Nanobody recognition of a bacterial RNA 2',3'-cyclic phosphodiesterase

The nanobody covers a surface of bacterial RNA 2',3'-cyclic phosphodiesterase built from strands and adjoining loops, where arginines, lysines and histidines lie among aromatic side chains. All structures and outcomes here come from computation, with no experimental measurement behind them.

Target sequence: MNESLRLFFAIEVPEETRNEIARFGETLDRSWKPSRPGQLHITLAFMGAVPPEELEKVMKAGEEAASRLAGFSVSLSDTEVFPETGEPRVLYAQVDGGQPLFDLATNLRQQLASLADNKKVKPHLTLARNRGVRSARRVLRKFRGNWEVAEFVLFKSVLTSDGANHEALQRFKLSGTAG

Starting nanobody: QVQLQESGGGLVQAGGSLRLSCAASGRTSSIDYMGWYRQAPGKEREFVATINRGGGANYADSVKGRFTISRDNAKNTVYLQMNSLKPEDTAVYYCAAVDDDDPFYDGAGPDDYAYWGQGTQVTVSS

Here is the predicted structure of the unmutated complex.
């Protein structure tokens, strides 16, 4: 079988922060489509076309990365839009996890360089997407989200007519020593 | 900016074949994943197939075994070979592409694509 898997590593968002984001989403005008609270993620590495026989390699990369880092704190900061000029497509919160967050994402992408997206590491949490209207407005908000990251997840993404569905395949507990 | 131009649509009898093409122009070095979506009258736009730069492909269940996506990176063109066509395949087929500079593409779904073509009509008669 030569069907490829759509896989990504991500940090999940705690329930309290998901609820804060859901309340924010309810305040957005109709030009924005809010992210579903249960699907909120901070992507570490995306691998859009993994041969099924390479799944074990992906899982081993997750285990290796998890063994090298201790848990760490992340926080959300100001909202921004992408692109910054012209018609915005994405409304997001910046994510600050310091060097550990950057190291985790970079480690996974380097281990899986033949499979993973080589885009610049830019930690973010997508809040909403433009429904395709020219009048979508910038929204400024500071979030209070702050939590400890003790694990990350390998998800399988399945595209459906209603959007993408994410299935957790494996969870990886950060078990390294604080440096 | 990237522009996407579909071609190859038309009228075909059930059981027949068509090959769609999507040529990208402009800042083509910013193109990463490309894909095909389709929209039948009165229905939501639905996923058909995607392909990355390296040729890794993914298909909707409804087209597996009948459609093949391929890519010519030198021509910045993606193709959709459609075999064993059914009346249910009748739709406008859209080409889409992910912007390589867009760090927000994370596999969330069809709303992640930055560029879309105008669409090409495929009609399959019984």
């Amino acid at each position: 079988m030569n069907e490829s898997l759509r896989l990504f590593f991500a940090i999940e968002v705690p329930e309290e922060t998901r609820n804060e984001i859901a309340r924010f989403g309810e305040t957005l005008d109709r030009s924005w489509k809010p992210s579903r609270p249960g699907q909120l993620h901070i992507t570490l590495a995306f691998m859009g076309a993994v041969p099924p026989e390479e799944l074990e390699k992906v899982m081993k990369a997750g285990e290796e990365a998890a063994s090298r880092l201790a848990g760490f704190s992340v926080s959300l900061s100001d909202t921004e839009v992408f692109p910054e000029t012209g018609e915005p497509r994405v409304l997001y919160a910046q994510v600050d996890g310091g060097q550990p967050l950057f190291d985790l994402a970079t480690n996974l992408r380097q281990q899986l360089a033949s499979l993973a997206d080589n885009k610049k590491v830019k930690p973010h949490l997508t809040l909403a997407r433009n429904r395709g209207v020219r009048s979508a407005r910038r929204v400024l908000r500071k979030f209070r989200g702050n939590w400890e990251v003790a694990e990350f997840v390998l998800f399988k993404s399945v595209l459906t007519s209603d959007g993408a569905n994410h299935e957790a395949l494996q969870r990886f507990k950060l078990s390294g020593t604080a440096g | 900016q990237v522009q996407l131009q579909e071609s190859g649509g038309g009228l075909v009898q059930a059981g027949g074949s068509l090959r769609l093409s999507c040529a990208a122009s402009g800042r083509t070095s910013s193109i990463d994943y490309m894909g095909w979506y389709r929209q039948a009258p009165g229905k939501e736009r639905e996923f058909v197939a995607t392909i990355n730069r390296g040729g890794g492909a993914n298909y909707a269940d409804s087209v597996k075994g009948r459609f093949t996506i391929s890519r010519d990176n030198a021509k910045n063109t993606v193709y959709l070979q459609m075999n064993s066509l059914k009346p249910e395949d009748t739709a406008v087929y859209y080409c889409a592409a992910v912007d390589d500079d867009d760090p927000f593409y994370d596999g969330a779904g069809p709303d992640d694509y930055a560029y879309w073509g105008q669409g090409t009509q495929v009609t399959v008669s019984s």

Numbering is sequential and follows no antibody scheme. Each design is compared with the parent, the best sequence so far.

D102F+F104T alters the binder's CDR3, where D102 forms a salt bridge with target R89 and F104 rests against target F82, V90, Y92, K122 and H124. The design comes out behind in the prediction. No reliable pose emerges, but losing both a charge pair and a large nonpolar contact is a plausible cause.

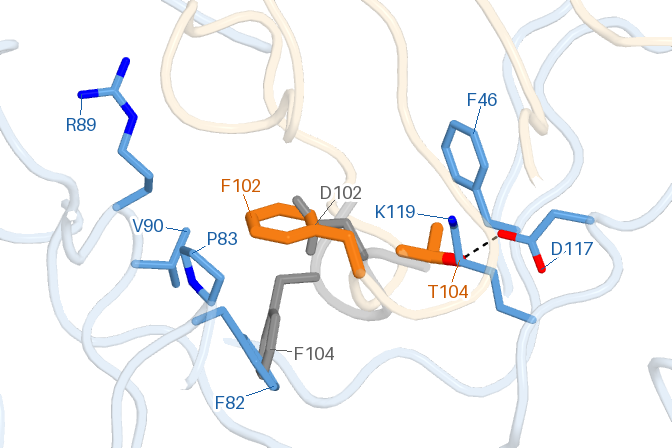
D102F+F104T near target F82, R89 and V90, with old side chains gray, new ones orange and target residues blue. In every panel, a dashed line is a polar contact in that particular model; the description keeps to bonds found in a majority of the models.

In G56V+D106L, the CDR2 glycine grazes target S4 and A49, while the CDR3 aspartate hydrogen-bonds to target T43 and pairs with target R129. Predicted binding is reduced. The pose is uncertain, though leucine can make neither of the aspartate's polar interactions.

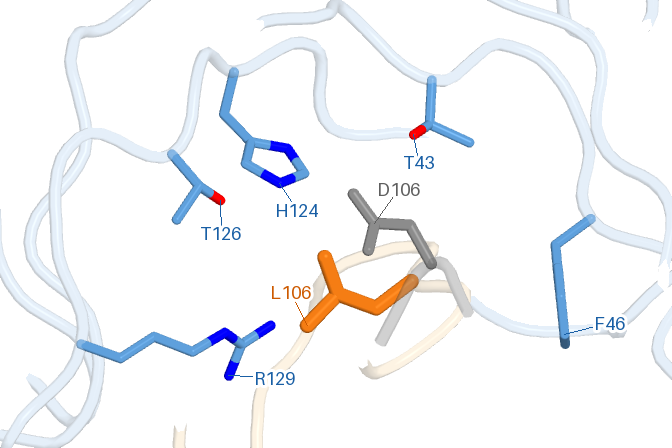
D106L beside target T43, F46 and R129.

D99E+P103L lengthens a CDR3 acid that brushes target K119 and replaces a proline lying against target F82 and K122. The pair is predicted to diminish binding. There is no dependable pose to explain why, although proline may help shape the loop.

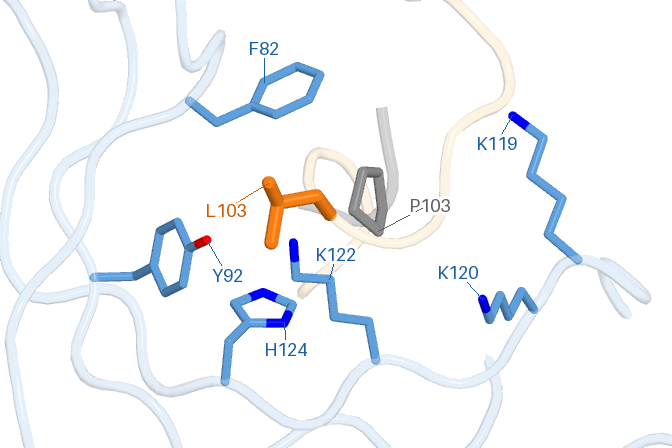
P103L near target F82, Y92 and K122.

Y59D+D106L again replaces the partner of target T43 and R129, along with a CDR2 tyrosine whose backbone bonds to target E3. Predicted binding falls, and the binder cannot be placed with confidence. Two setbacks sharing D106L cast suspicion on that mutation without isolating it.

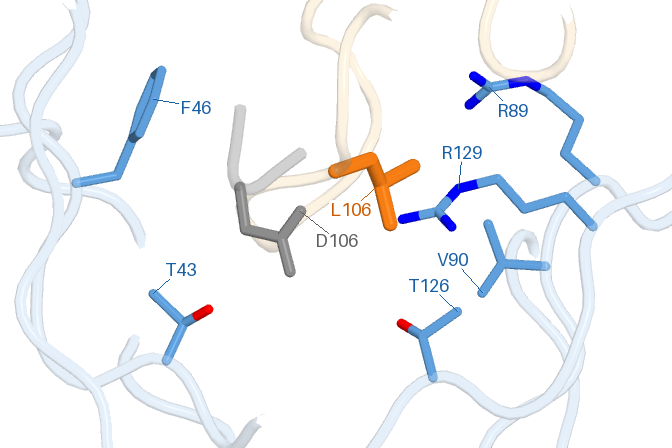
D106L with target T43, T126 and R129.

Y33W+F104M changes a CDR1 tyrosine that contacts target F46 and G48, and the phenylalanine on the target patch around F82, V90 and Y92. The design comes out far ahead in the prediction and becomes the parent. Both new residues keep the old packing partners, though W33 loses a hydrogen bond to target G48. Binder N58 gains a bond to target R6, and binder A108 reaches target F8 and H166, while binder D106 loses its salt bridge. Flexible methionine may let the loop settle better, but the broader tryptophan could equally contribute.

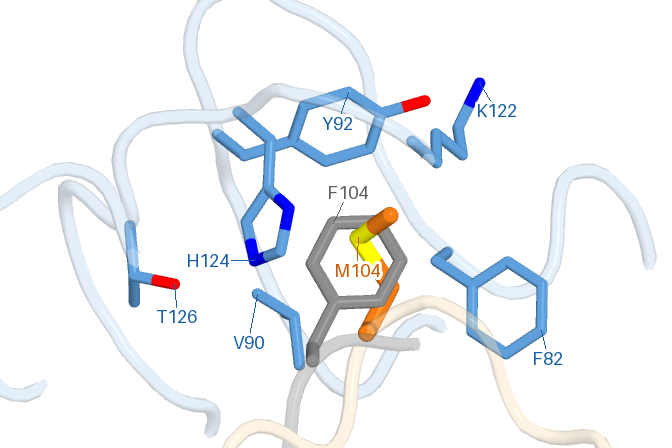
F104M among target F82, V90, Y92, K122 and H124.

T50M+A108L enlarges a CDR2 threonine that skims target R6 and L159, and a CDR3 alanine seated against target F8 and H41. Predicted binding is reduced. M50 now leans on target R6, but L108 loses the alanine's contacts, and binder N58 and Y105 stop bonding to that arginine. Leucine may be too bulky here.

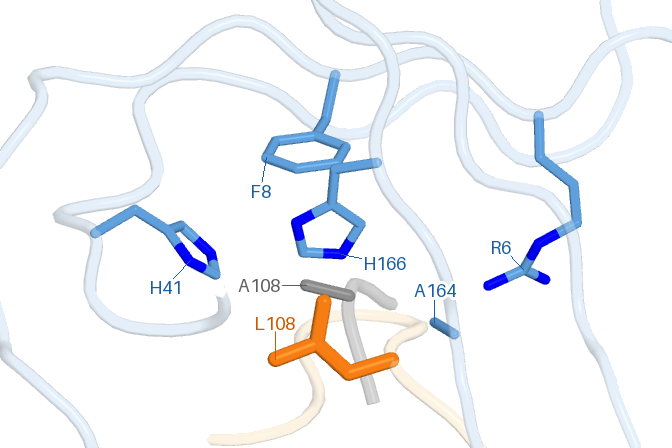
A108L near target F8, H41 and H166.

G54R+D112E changes a CDR2 glycine with no lasting contact and a CDR3 aspartate whose backbone bonds to target R89. Predicted binding is essentially unchanged, and the parent stays. R54 bonds to the backbone of target S114 and E112 pairs with target R129, gains perhaps offset by the cost of immobilizing long, well-hydrated side chains.

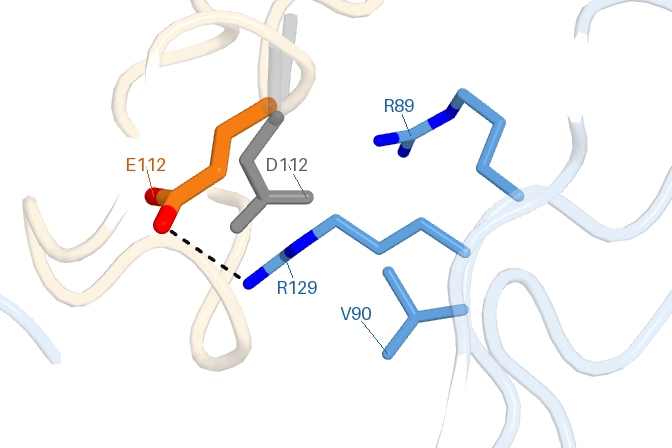
D112E beside target R89, V90 and R129.

Y105F+A114P removes the hydroxyl of a CDR3 tyrosine that bonds to target R6 and contacts target F46 and K119, and replaces an alanine touching target R89. The pair is predicted to boost binding and is carried forward. F105 makes only faint contact, and P114 keeps the alanine's partner. The contacts do not explain the gain; proline may stiffen the base of CDR3.

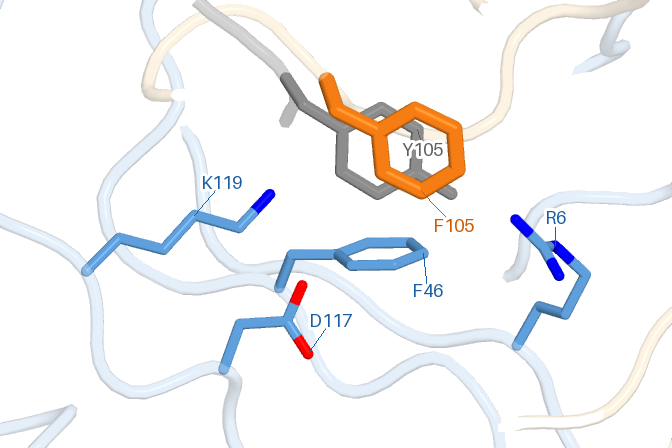
Y105F near target R6, F46 and K119.

D102M+P103Q replaces the acid paired with target R89 and the proline against target F82 and K122. Predicted binding drops sharply. Both new residues merely graze target F82, and new salt bridges from binder D32 and D100 to target K119 apparently cannot make up for the lost anchoring.

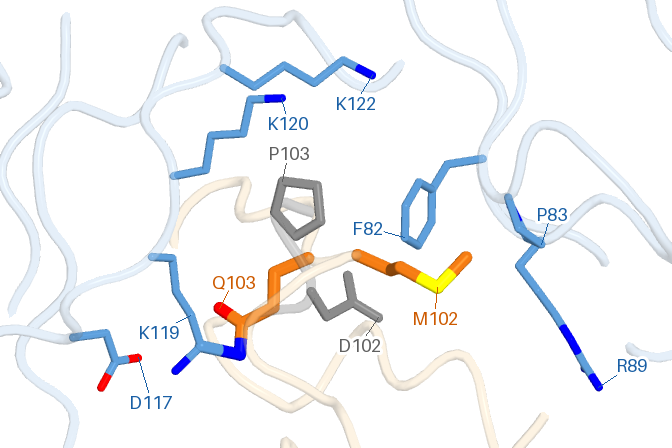
D102M+P103Q with target F82, R89, K119 and K122.

D106E+A108D extends an aspartate that now bonds to target H41, and puts a charge on a position lightly touching target R129 and A164. Predicted binding is improved, making this the parent. E106 bonds to target H41 and T43 and, through its backbone, to target R6. D108 forms a salt bridge with that arginine and rests on target A164. The longer reach and added charge both seem suited to this polar, basic region.

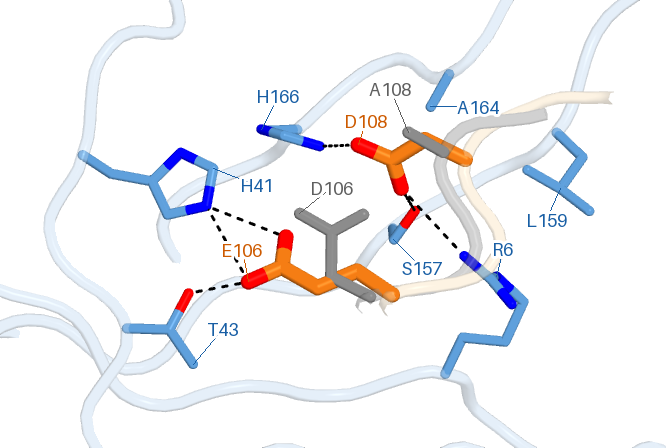
D106E+A108D among target R6, H41, T43 and A164.

N58L+D108Y replaces a CDR2 asparagine that touches target R6 and bonds to the backbone of target G48, together with the newly installed aspartate paired with target R6. The design falls far behind in the prediction. L58 contacts target S4, R6 and A49, but Y108 hardly engages. Nonpolar contact appears a poor substitute for the salt bridge and hydrogen bond.

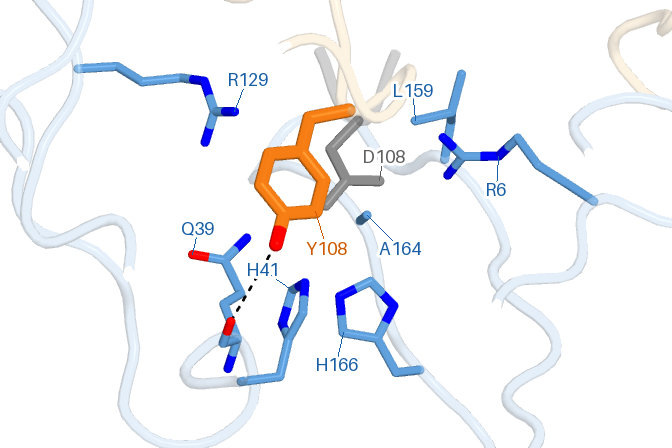
D108Y near target R6, L159 and A164.

D102T+E106Y removes the acid facing target R89 and the one bridging target H41 and T43. It is predicted to diminish binding greatly. The pose shifts, leaving T102 with only target F82 and Y106 with only target F46, while binder F105 displaces M104 from target F82 and V90. The acids probably help hold the loop in register.

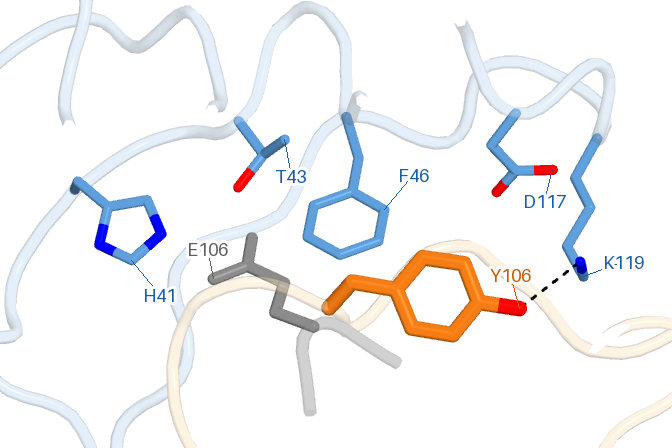
E106Y beside target H41, T43 and F46.

D99S+Y113K changes CDR3 residues that only brush target K119 and R89, respectively. Predicted binding is much reduced, and no trustworthy pose results. Such light contacts do not account for this; added positive charge near a basic surface, or a disturbed loop shape, might.

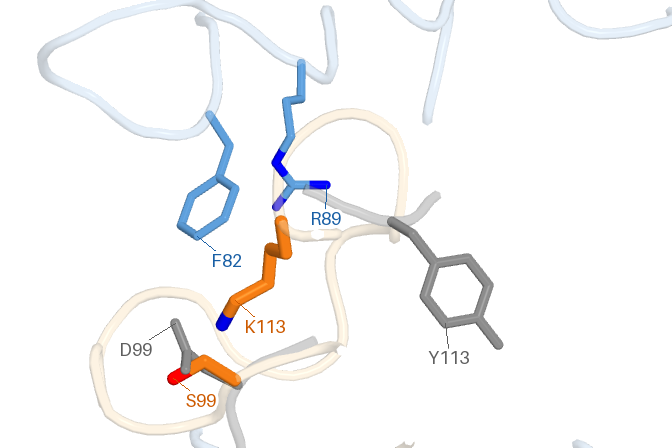
D99S+Y113K laid onto the parent's pose, near target F82 and R89.

F105M+D108E replaces a ring in loose contact with target F46 and K119, and lengthens the acid paired with target R6. The design comes out far behind in the prediction. M105 scarcely touches the target, E108 forms no salt bridge, and binder E106 loses its bond to target H41. Charge alone seems insufficient at binder position 108, although methionine may share the blame.

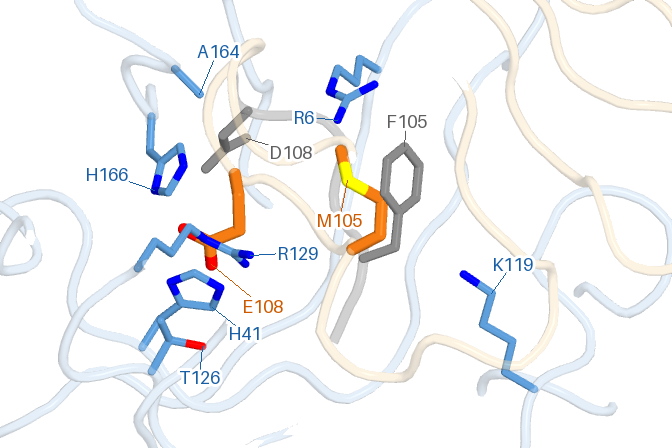
F105M+D108E with target R6, H41, K119 and A164.

E106L+P114A replaces the glutamate bonded to target H41 and T43 and reverts the proline resting on target R89. Predicted binding declines steeply. L106 contacts target F8 and F46 but has no side-chain hydrogen bonds, A114 makes little contact, and binder D108 loses its salt bridge. This suggests that the neighboring acids support each other's placement.

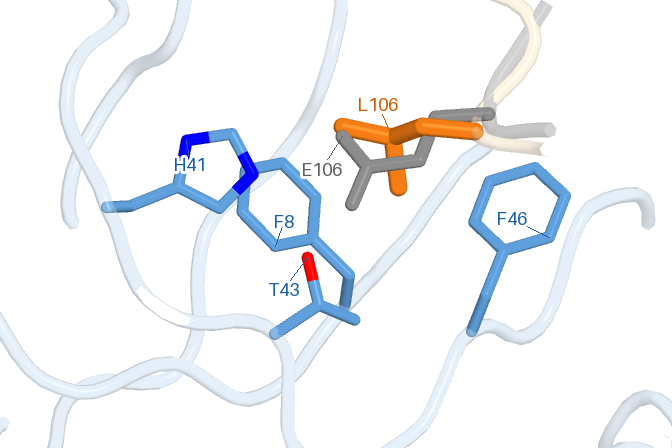
E106L among target F8, H41, T43 and F46.

M104D+D111E replaces the methionine on the target's F82, V90 and Y92 patch and lengthens a CDR3 acid lying against target R129. Predicted binding is greatly reduced. The nanobody adopts a different pose, with D104 at target Q39 and H166 and E111 making only glancing contacts. The cost of burying a carboxylate on a largely nonpolar patch is a likely reason.

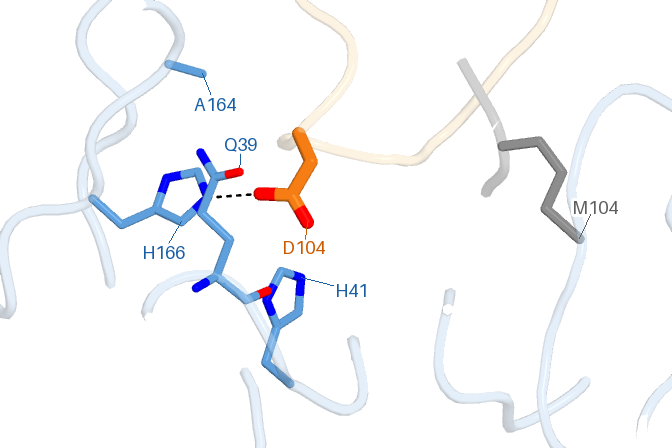
M104D near target Q39, H41 and H166, with the parent laid onto the new pose.

The best design overall carries Y33W+F104M+Y105F+D106E+A108D+A114P. It comes out far ahead of the starting nanobody in the prediction, with a confidently modelled interface.

Final nanobody: QVQLQESGGGLVQAGGSLRLSCAASGRTSSIDWMGWYRQAPGKEREFVATINRGGGANYADSVKGRFTISRDNAKNTVYLQMNSLKPEDTAVYYCAAVDDDDPMFEGDGPDDYPYWGQGTQVTVSS

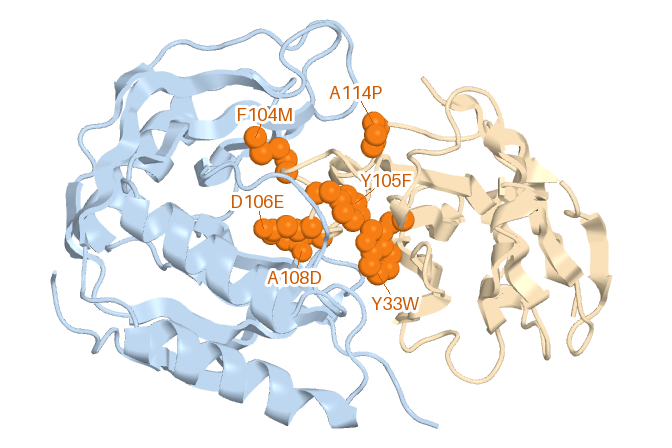
The final complex, with the target pale blue, the binder pale orange and side chains that differ from the start as orange spheres.

Because the mutations come in pairs, preferences at single positions remain inferences. The predictions favor an interface carried by the binder's CDR3: aspartate at 102 facing target R89, proline at 103, and a sizeable nonpolar residue such as methionine at 104 against target F82, V90 and Y92. They favor glutamate at binder position 106 to span target H41 and T43, and the shorter aspartate at 108 to meet target R6. Binder W33, F105 and P114 accompany gains, though their separate roles are unresolved. The predictions disfavor removing the acids at 102 or 106, placing small polar residues at 104, adding bulk at 108, or trading well-placed polar bonds for extra nonpolar contact.